Biochemist: The target is competence protein CoiA from Leuconostoc mesenteroides: MIIACDSNKKYVRADEANKRNNYFCPGCHEKVILKNGEVKQKHFSHCAGAACVTFTENESMQHLSGKLQLASKLQYYGDVQIEAVLPEIQQRPDILLIHNHKRIAIEYQCSPISQKKLDMRNKGYFAENIHVIWDFRANLF

The starting design is a 67-residue minibinder: MKIITAEEIIELFKNKEDGKEVLEILEDVFGVSDDDIIEFYSPDDENADYPSIIIKKKDGDAPFIPQ

Modelled complex:
């Protein structure tokens, strides 16, 4: 995760976060740990044994770096929210772009996803008139 | 699933200027080229303004370079 909440419920980027502070998942509200043990992208991770329904696995560096690169380019085209929580549909796209007063969800998919899960996420977006662009980096089928 | 050309993307939009801008985003941000597979997914609701777009990259390509 690139974005977490502080104790004041403010969104904080991992590269601007202070290790002395407590951070929380914007979706499940459980405590997350700021990680930068290598010369790679700073990020937040759930603690071991966390029951987050949105993230239960380690996020790859390919996924972290790719969503930041996309967000940097997309800022040229409108307002960009990284890891935006959409509570009405209980979804968090990698990026939400606001373009011409319309919401476009960006899903940067680096691992396989079932057709059933893909259709369910699309259905959620369509129900709220949110358009979606899926950028698939893994062979899904 | 449907493989389409750049001009076909624009024609899927009710507003052609929106389609041109989305195509520019696809090319500039997502690195879409002639070798990429683009699937169009339309919801059953005909009031939708934008189609949903699925980009399938061939073997490990831009805009992201893996470590």
């Amino acid at each position: 995760m690139i974005i977490a909440c502080d104790s004041n419920k403010k969104y904080v980027r991992a590269d601007e976060a202070n290790k002395r502070n407590n951070y929380f998942c914007p979706g499940c509200h459980e405590k997350v740990i700021l990680k930068n043990g290598e010369v790679k992208q700073k990020h937040f991770s759930h603690c071991a044994g966390a029951a987050c329904v949105t993230f239960t696995e380690n996020e790859s560096m390919q996924h972290l770096s790719g969503k930041l690169q996309l967000a940097s380019k997309l800022q040229y085209y409108g307002d960009v929210q990284i890891e935006a929580v959409l509570p009405e549909i209980q979804q968090r796209p990698d990026i939400l772009l606001i373009h011409n007063h319309k919401r476009i969800a960006i899903e940067y998919q680096c691992s396989p996803i079932s057709q059933k899960k893909l259709d369910m996420r699309n259905k959620g977006y369509f129900a709220e008139n949110i358009h979606v662009i899926w950028d698939f980096r893994a062979n899904l089928f | 699933m449907k493989i389409i050309t750049a001009e076909e993307i624009i024609e899927l939009f009710k507003n052609k200027e929106d389609g041109k801008e989305v195509l520019e985003i696809l090319e500039d941000v997502f690195g879409v080229s002639d070798d990429d597979i683009i699937e169009f997914y339309s919801p059953d609701d005909e009031n939708a303004d934008y189609p949903s777009i699925i980009i399938k990259k061939k073997d490990g390509d831009a805009p992201f370079i893996p470590q």

How does it sit?

Structural biologist: Its second helix lays Val29 and Phe30 on a largely hydrophobic target patch including Leu70, Tyr77 and Ile133. Its second strand pairs, backbone to backbone, with target Val132, Trp134 and Phe136. All structures and outcomes here are computed, so better or worse reflects prediction rather than measured affinity.

Biochemist: Does the first step, E21Q/V29M, improve predicted affinity?

Structural biologist: No, it drops. Glu21 hydrogen-bonds to target His99, and Val29 nestles among target Leu70, Lys73, Leu74 and Tyr77. The variant cannot be placed reliably. Longer methionine may crowd that patch, but either mutation could be responsible.

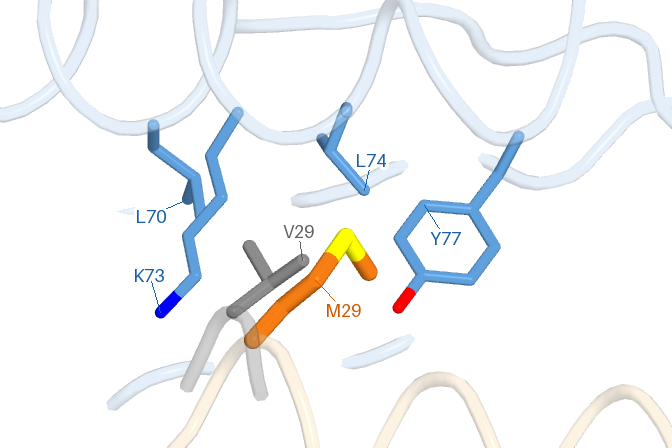
V29M, with the old side chain gray, the new one orange, and target Leu70, Lys73, Leu74 and Tyr77 blue. These views use one predicted model apiece and draw its polar contacts as dashes; only those that persist from model to model count as bonds in the text.

Biochemist: Would E21S/I53W lose grip on the target?

Structural biologist: Yes, its predicted grip loosens sharply, and no dependable pose emerges. Ile53 sits in the paired strand against target Ile133, where tryptophan may be too bulky. Serine may also fall short of target His99.

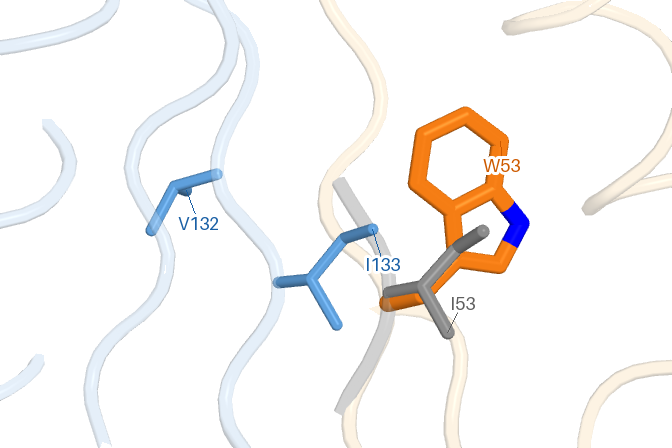
I53W beside target Val132 and Ile133.

Biochemist: What is the predicted binding consequence of E24K/V29K/A48L?

Structural biologist: Decline. Glu24 and Val29 both lean on target Tyr77, while loop residue Ala48 grazes target His131. The variant's placement is uncertain, but lysine at 29 could bring an unwelcome charge among leucines and beside target Lys73.

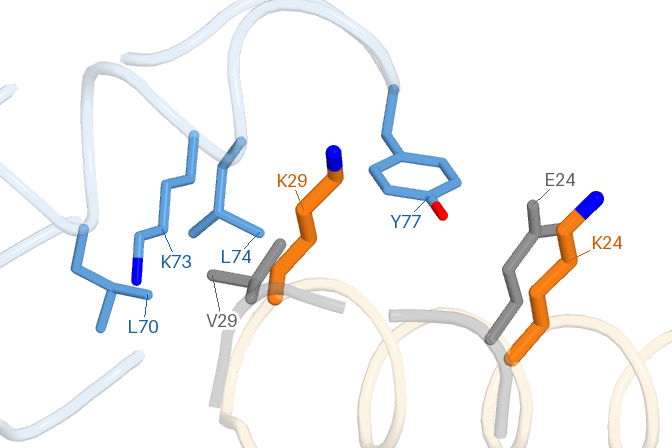
V29K and E24K with target Leu70, Lys73, Leu74 and Tyr77.

Biochemist: True or false: S52A would cost some binding.

Structural biologist: False; predicted binding is retained. In the strand, Ser52 rests on target Phe126, whereas alanine only brushes target Asn122 and Val132. The hydroxyl seems dispensable here, but without a gain the mutation is dropped.

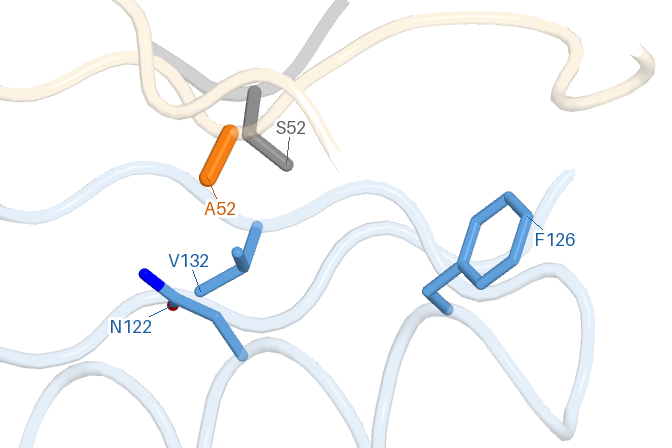
S52A near target Asn122, Phe126 and Val132.

Biochemist: Good or bad for binding: V22A/I37T?

Structural biologist: Bad, as modelled. Neither helix position 22 nor first-strand position 37 steadily touches the target, before or after, so contacts don't explain it. Smaller or more polar side chains might weaken the binder's own core.

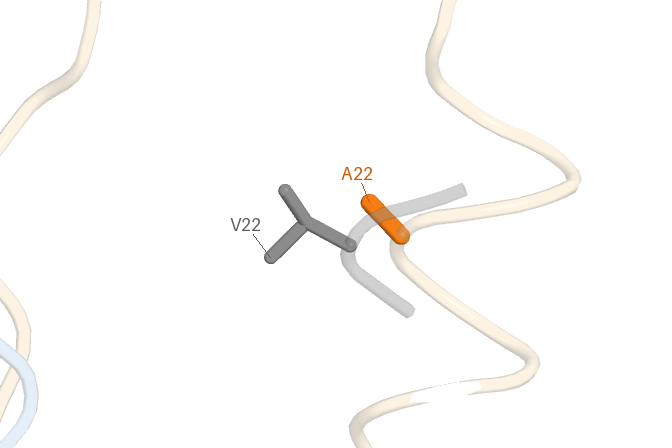
V22A, with no target residue close enough to draw.

Biochemist: Does K56Y/K57E improve affinity?

Structural biologist: Yes, predicted affinity improves, making this the current lead. On the second strand, Lys56 lies against target Phe136, which tyrosine only skims; position 57 keeps touching target Arg137. The pose shifts, bringing binder Asp18 onto target Lys102 and binder Asp36 into a salt bridge with Arg137. Less positive charge near that arginine plausibly helps, though neither mutation is isolated.

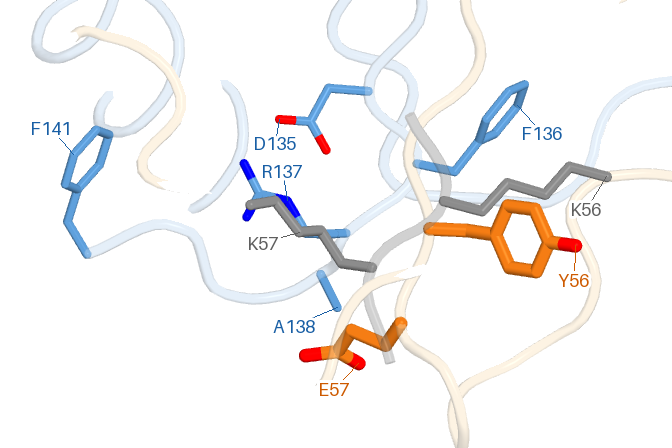
K56Y and K57E near target Asp135, Phe136 and Arg137.

Biochemist: Would a P63Y variant lose grip?

Structural biologist: Yes, its modelled grip loosens greatly. Loop residue Pro63 sits against target Phe136 and makes a backbone hydrogen bond with target Ile113. Tyrosine leaves no trustworthy pose, suggesting that the loop needs proline's compact, rigid ring.

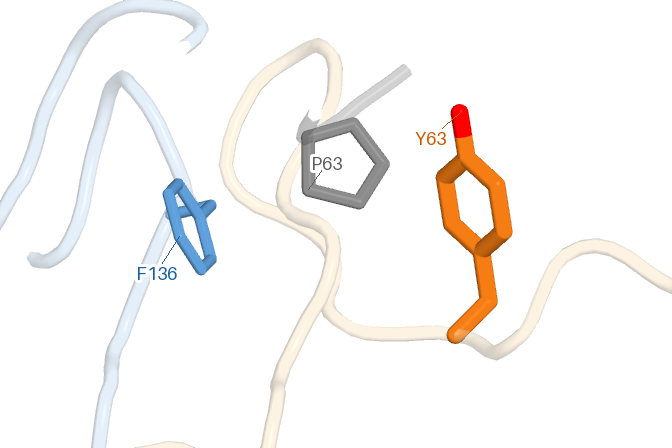
P63Y laid onto the earlier design's pose, beside target Phe136.

Biochemist: Give the predicted effect of D44E on binding.

Structural biologist: None. Neither acid holds a steady target contact from this loop. Binder Tyr41 stops leaning on target Gln115 at no evident cost, and the current lead stands.

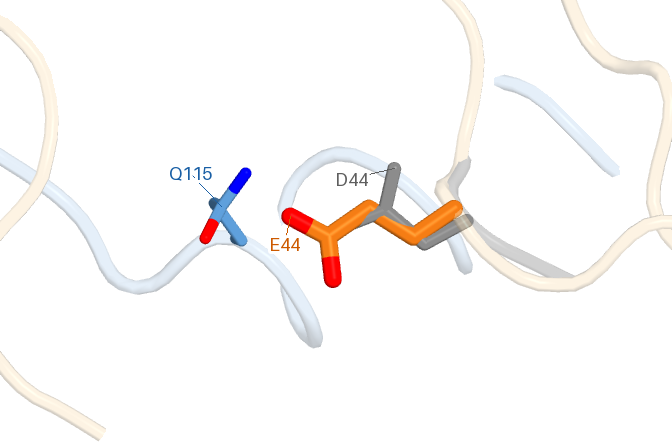
D44E with target Gln115.

Biochemist: True or false: E17Q/D36E/F64L would sacrifice some binding.

Structural biologist: False; computed binding holds. Helix position 17 still has no steady contact, and loop residue Leu64 meets target Gln115 and Leu118 as phenylalanine does. Glu36 loses the salt bridge to target Arg137, while binder Ile65 gains a backbone hydrogen bond with Gln115. These may offset each other; nothing is carried forward.

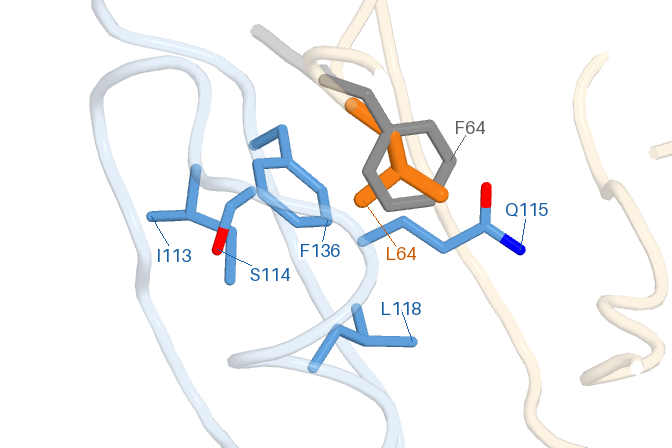
F64L near target Gln115, Leu118 and Phe136.

Biochemist: Is F13V/I54L/P63V good or bad for binding?

Structural biologist: Very bad, by prediction. Loop residue Phe13 normally touches target His131, while Ile54 and Pro63 share target Phe136. The variant finds no convincing placement. Losing proline is a suspect, given P63Y, but the other mutations may contribute.

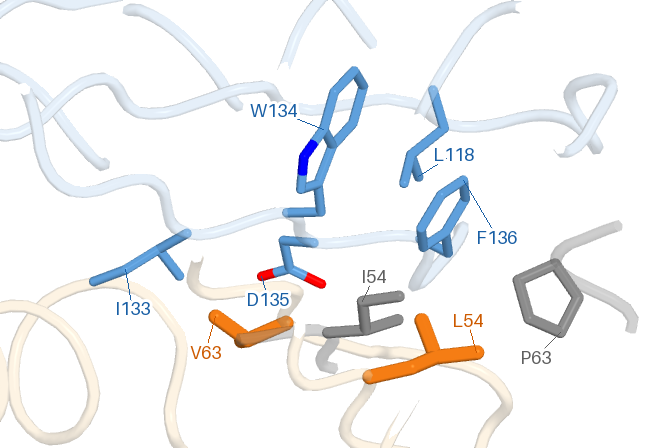
P63V and I54L laid onto the earlier design's pose, near target Leu118, Trp134 and Phe136.

Biochemist: Does Y56F raise affinity?

Structural biologist: No, predicted affinity is steady. Either ring only grazes target Phe136 and Arg137, so the hydroxyl appears to add little. Tyr56 stays.

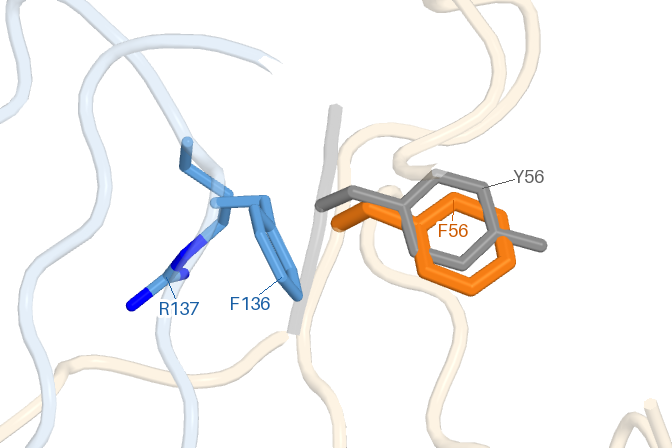
Y56F beside target Phe136 and Arg137.

Biochemist: If F64I were made, would it lose grip?

Structural biologist: No, its grip is predicted to tighten, and it becomes the current lead. Isoleucine keeps the contacts with target Gln115 and Leu118. Binder Ile65 gains a backbone hydrogen bond with Gln115, while binder Tyr41 lets go of that residue. A smaller side chain may let the loop settle closer. The leucine variant gains the same bond, with any benefit perhaps masked by its other mutations.

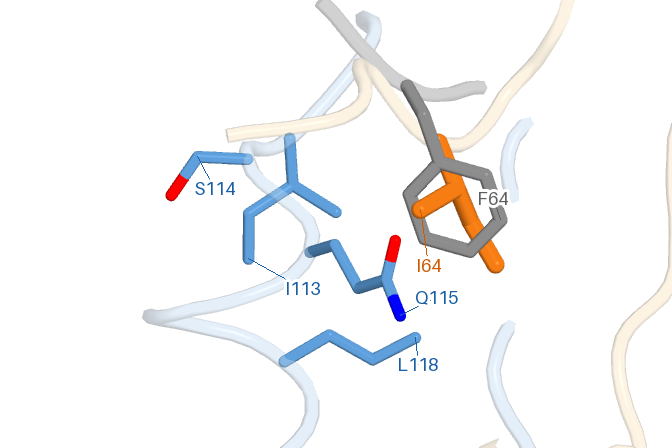
F64I among target Ile113, Ser114, Gln115 and Leu118.

Biochemist: A verdict on the expected binding consequence of Y56P?

Structural biologist: Decline. Proline trades tyrosine's light contacts for a backbone hydrogen bond to target Arg137, but binder Phe30 loses its own bond to that arginine, and packing rearranges elsewhere. Proline's constrained backbone may distort the strand.

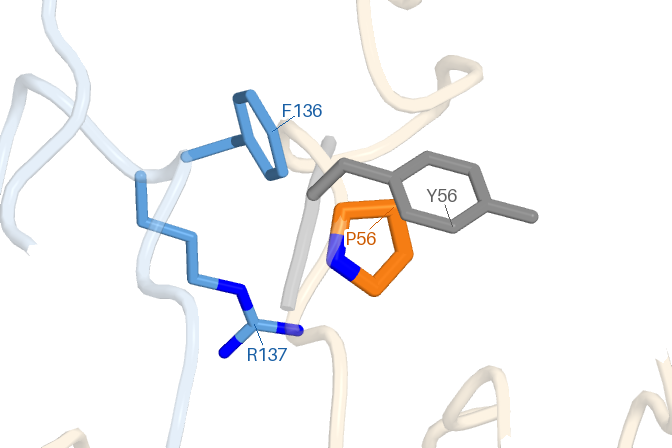
Y56P beside target Phe136 and Arg137.

Biochemist: True or false: D28E/P51S/E57D would cost some binding.

Structural biologist: False; it gains predicted binding and becomes the current lead. Pro51 rests on target Phe126, whereas Ser51 hydrogen-bonds to target His131 and pairs with the backbone of target Val132. Binder Asp49 also engages target Lys102 and His131. Meanwhile, Glu28 gives up the helix's hydrogen bond to target Tyr77, and Asp57 scarcely reaches target Arg137. Serine has the backbone NH that proline lacks and plausibly extends the strand pairing, though this step doesn't isolate it.

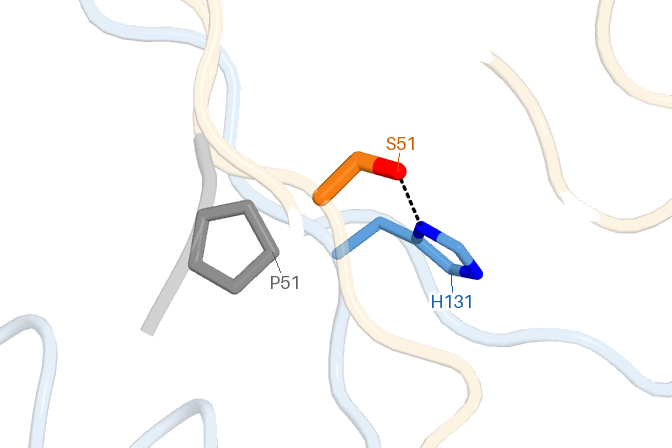
P51S beside target His131, with the old binder laid onto the new pose.

Biochemist: Good or bad for binding: F30I/S51P/I64F?

Structural biologist: Bad, in the prediction. Ile30 keeps target Leu70 and Ile133 but loses phenylalanine's reach to target Ile106, Asp135 and Arg137. With the two reversions, the hydrogen bonds from position 51 vanish, as does binder Ile65's bond to target Gln115. Any of these losses could matter.

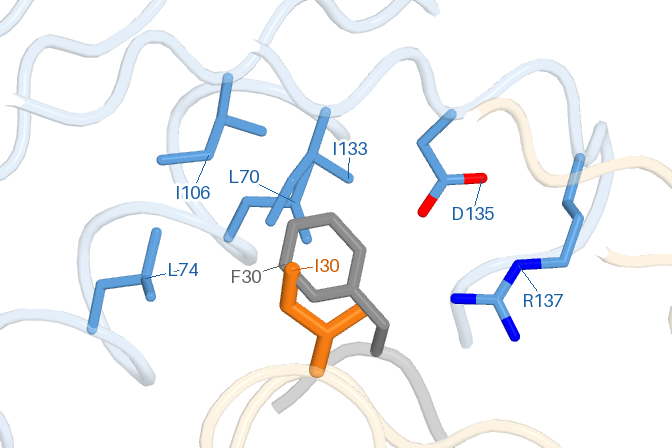
F30I with target Leu70, Ile106, Ile133, Asp135 and Arg137.

Biochemist: Does F30Y/I54L improve affinity?

Structural biologist: No, predicted affinity falls steeply. Tyr30 picks up target Leu74 but loses target Ile133 and Arg137, while Leu54 keeps isoleucine's contacts with target Trp134 and Phe136. The pose shifts, and binder Asp49 and Ser51 lose bonds to target His131. A hydroxyl may fit this greasy pocket poorly, or leucine may suit the strand less well; the effects can't be separated.

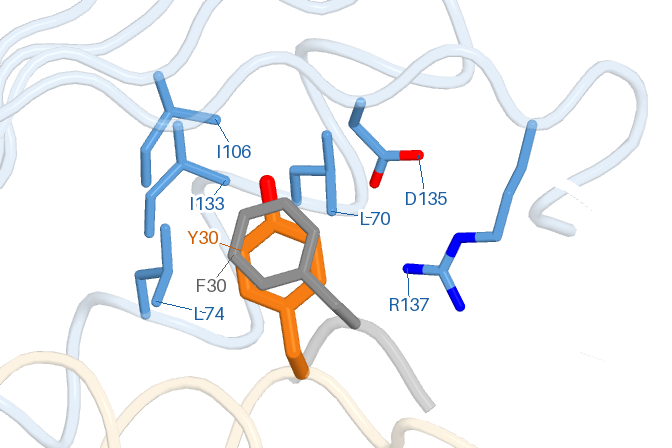
F30Y with target Leu70, Leu74, Ile106 and Ile133.

Biochemist: Which design is best overall?

Structural biologist: The one carrying D28E/P51S/K56Y/K57D/F64I, predicted to bind far better than the start, with a confidently modelled interface: MKIITAEEIIELFKNKEDGKEVLEILEEVFGVSDDDIIEFYSPDDENADYSSIIIYDKDGDAPIIPQ

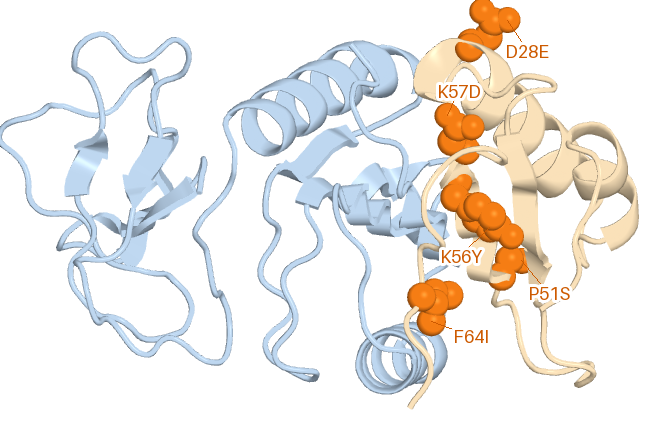
The final complex, with the target pale blue, the binder pale orange and side chains differing from the start as orange spheres.

Biochemist: What does this target want from a binder?

Structural biologist: The predictions favor a strand paired along target Val132 to Phe136, with a hydrogen-bonding serine at 51 and isoleucines at 53 to 55. On the binder's helix, they favor compact Val29 and aromatic, nonpolar Phe30 against the hydrophobic patch. In its tail, they favor Pro63 and Ile64, with the backbone bonding to target Ile113 and Gln115. Binder Asp18 and Asp49 complement target Lys102, and binder Asp36 complements target Arg137.

They disfavor replacing Pro63 or putting proline at 56. On the weaker evidence of combined mutations, they also disfavor long or charged residues at 29, smaller or more polar ones at 30, bulk at 53, leucine at 54, and trimming the binder's hydrophobic residues at 22 and 37.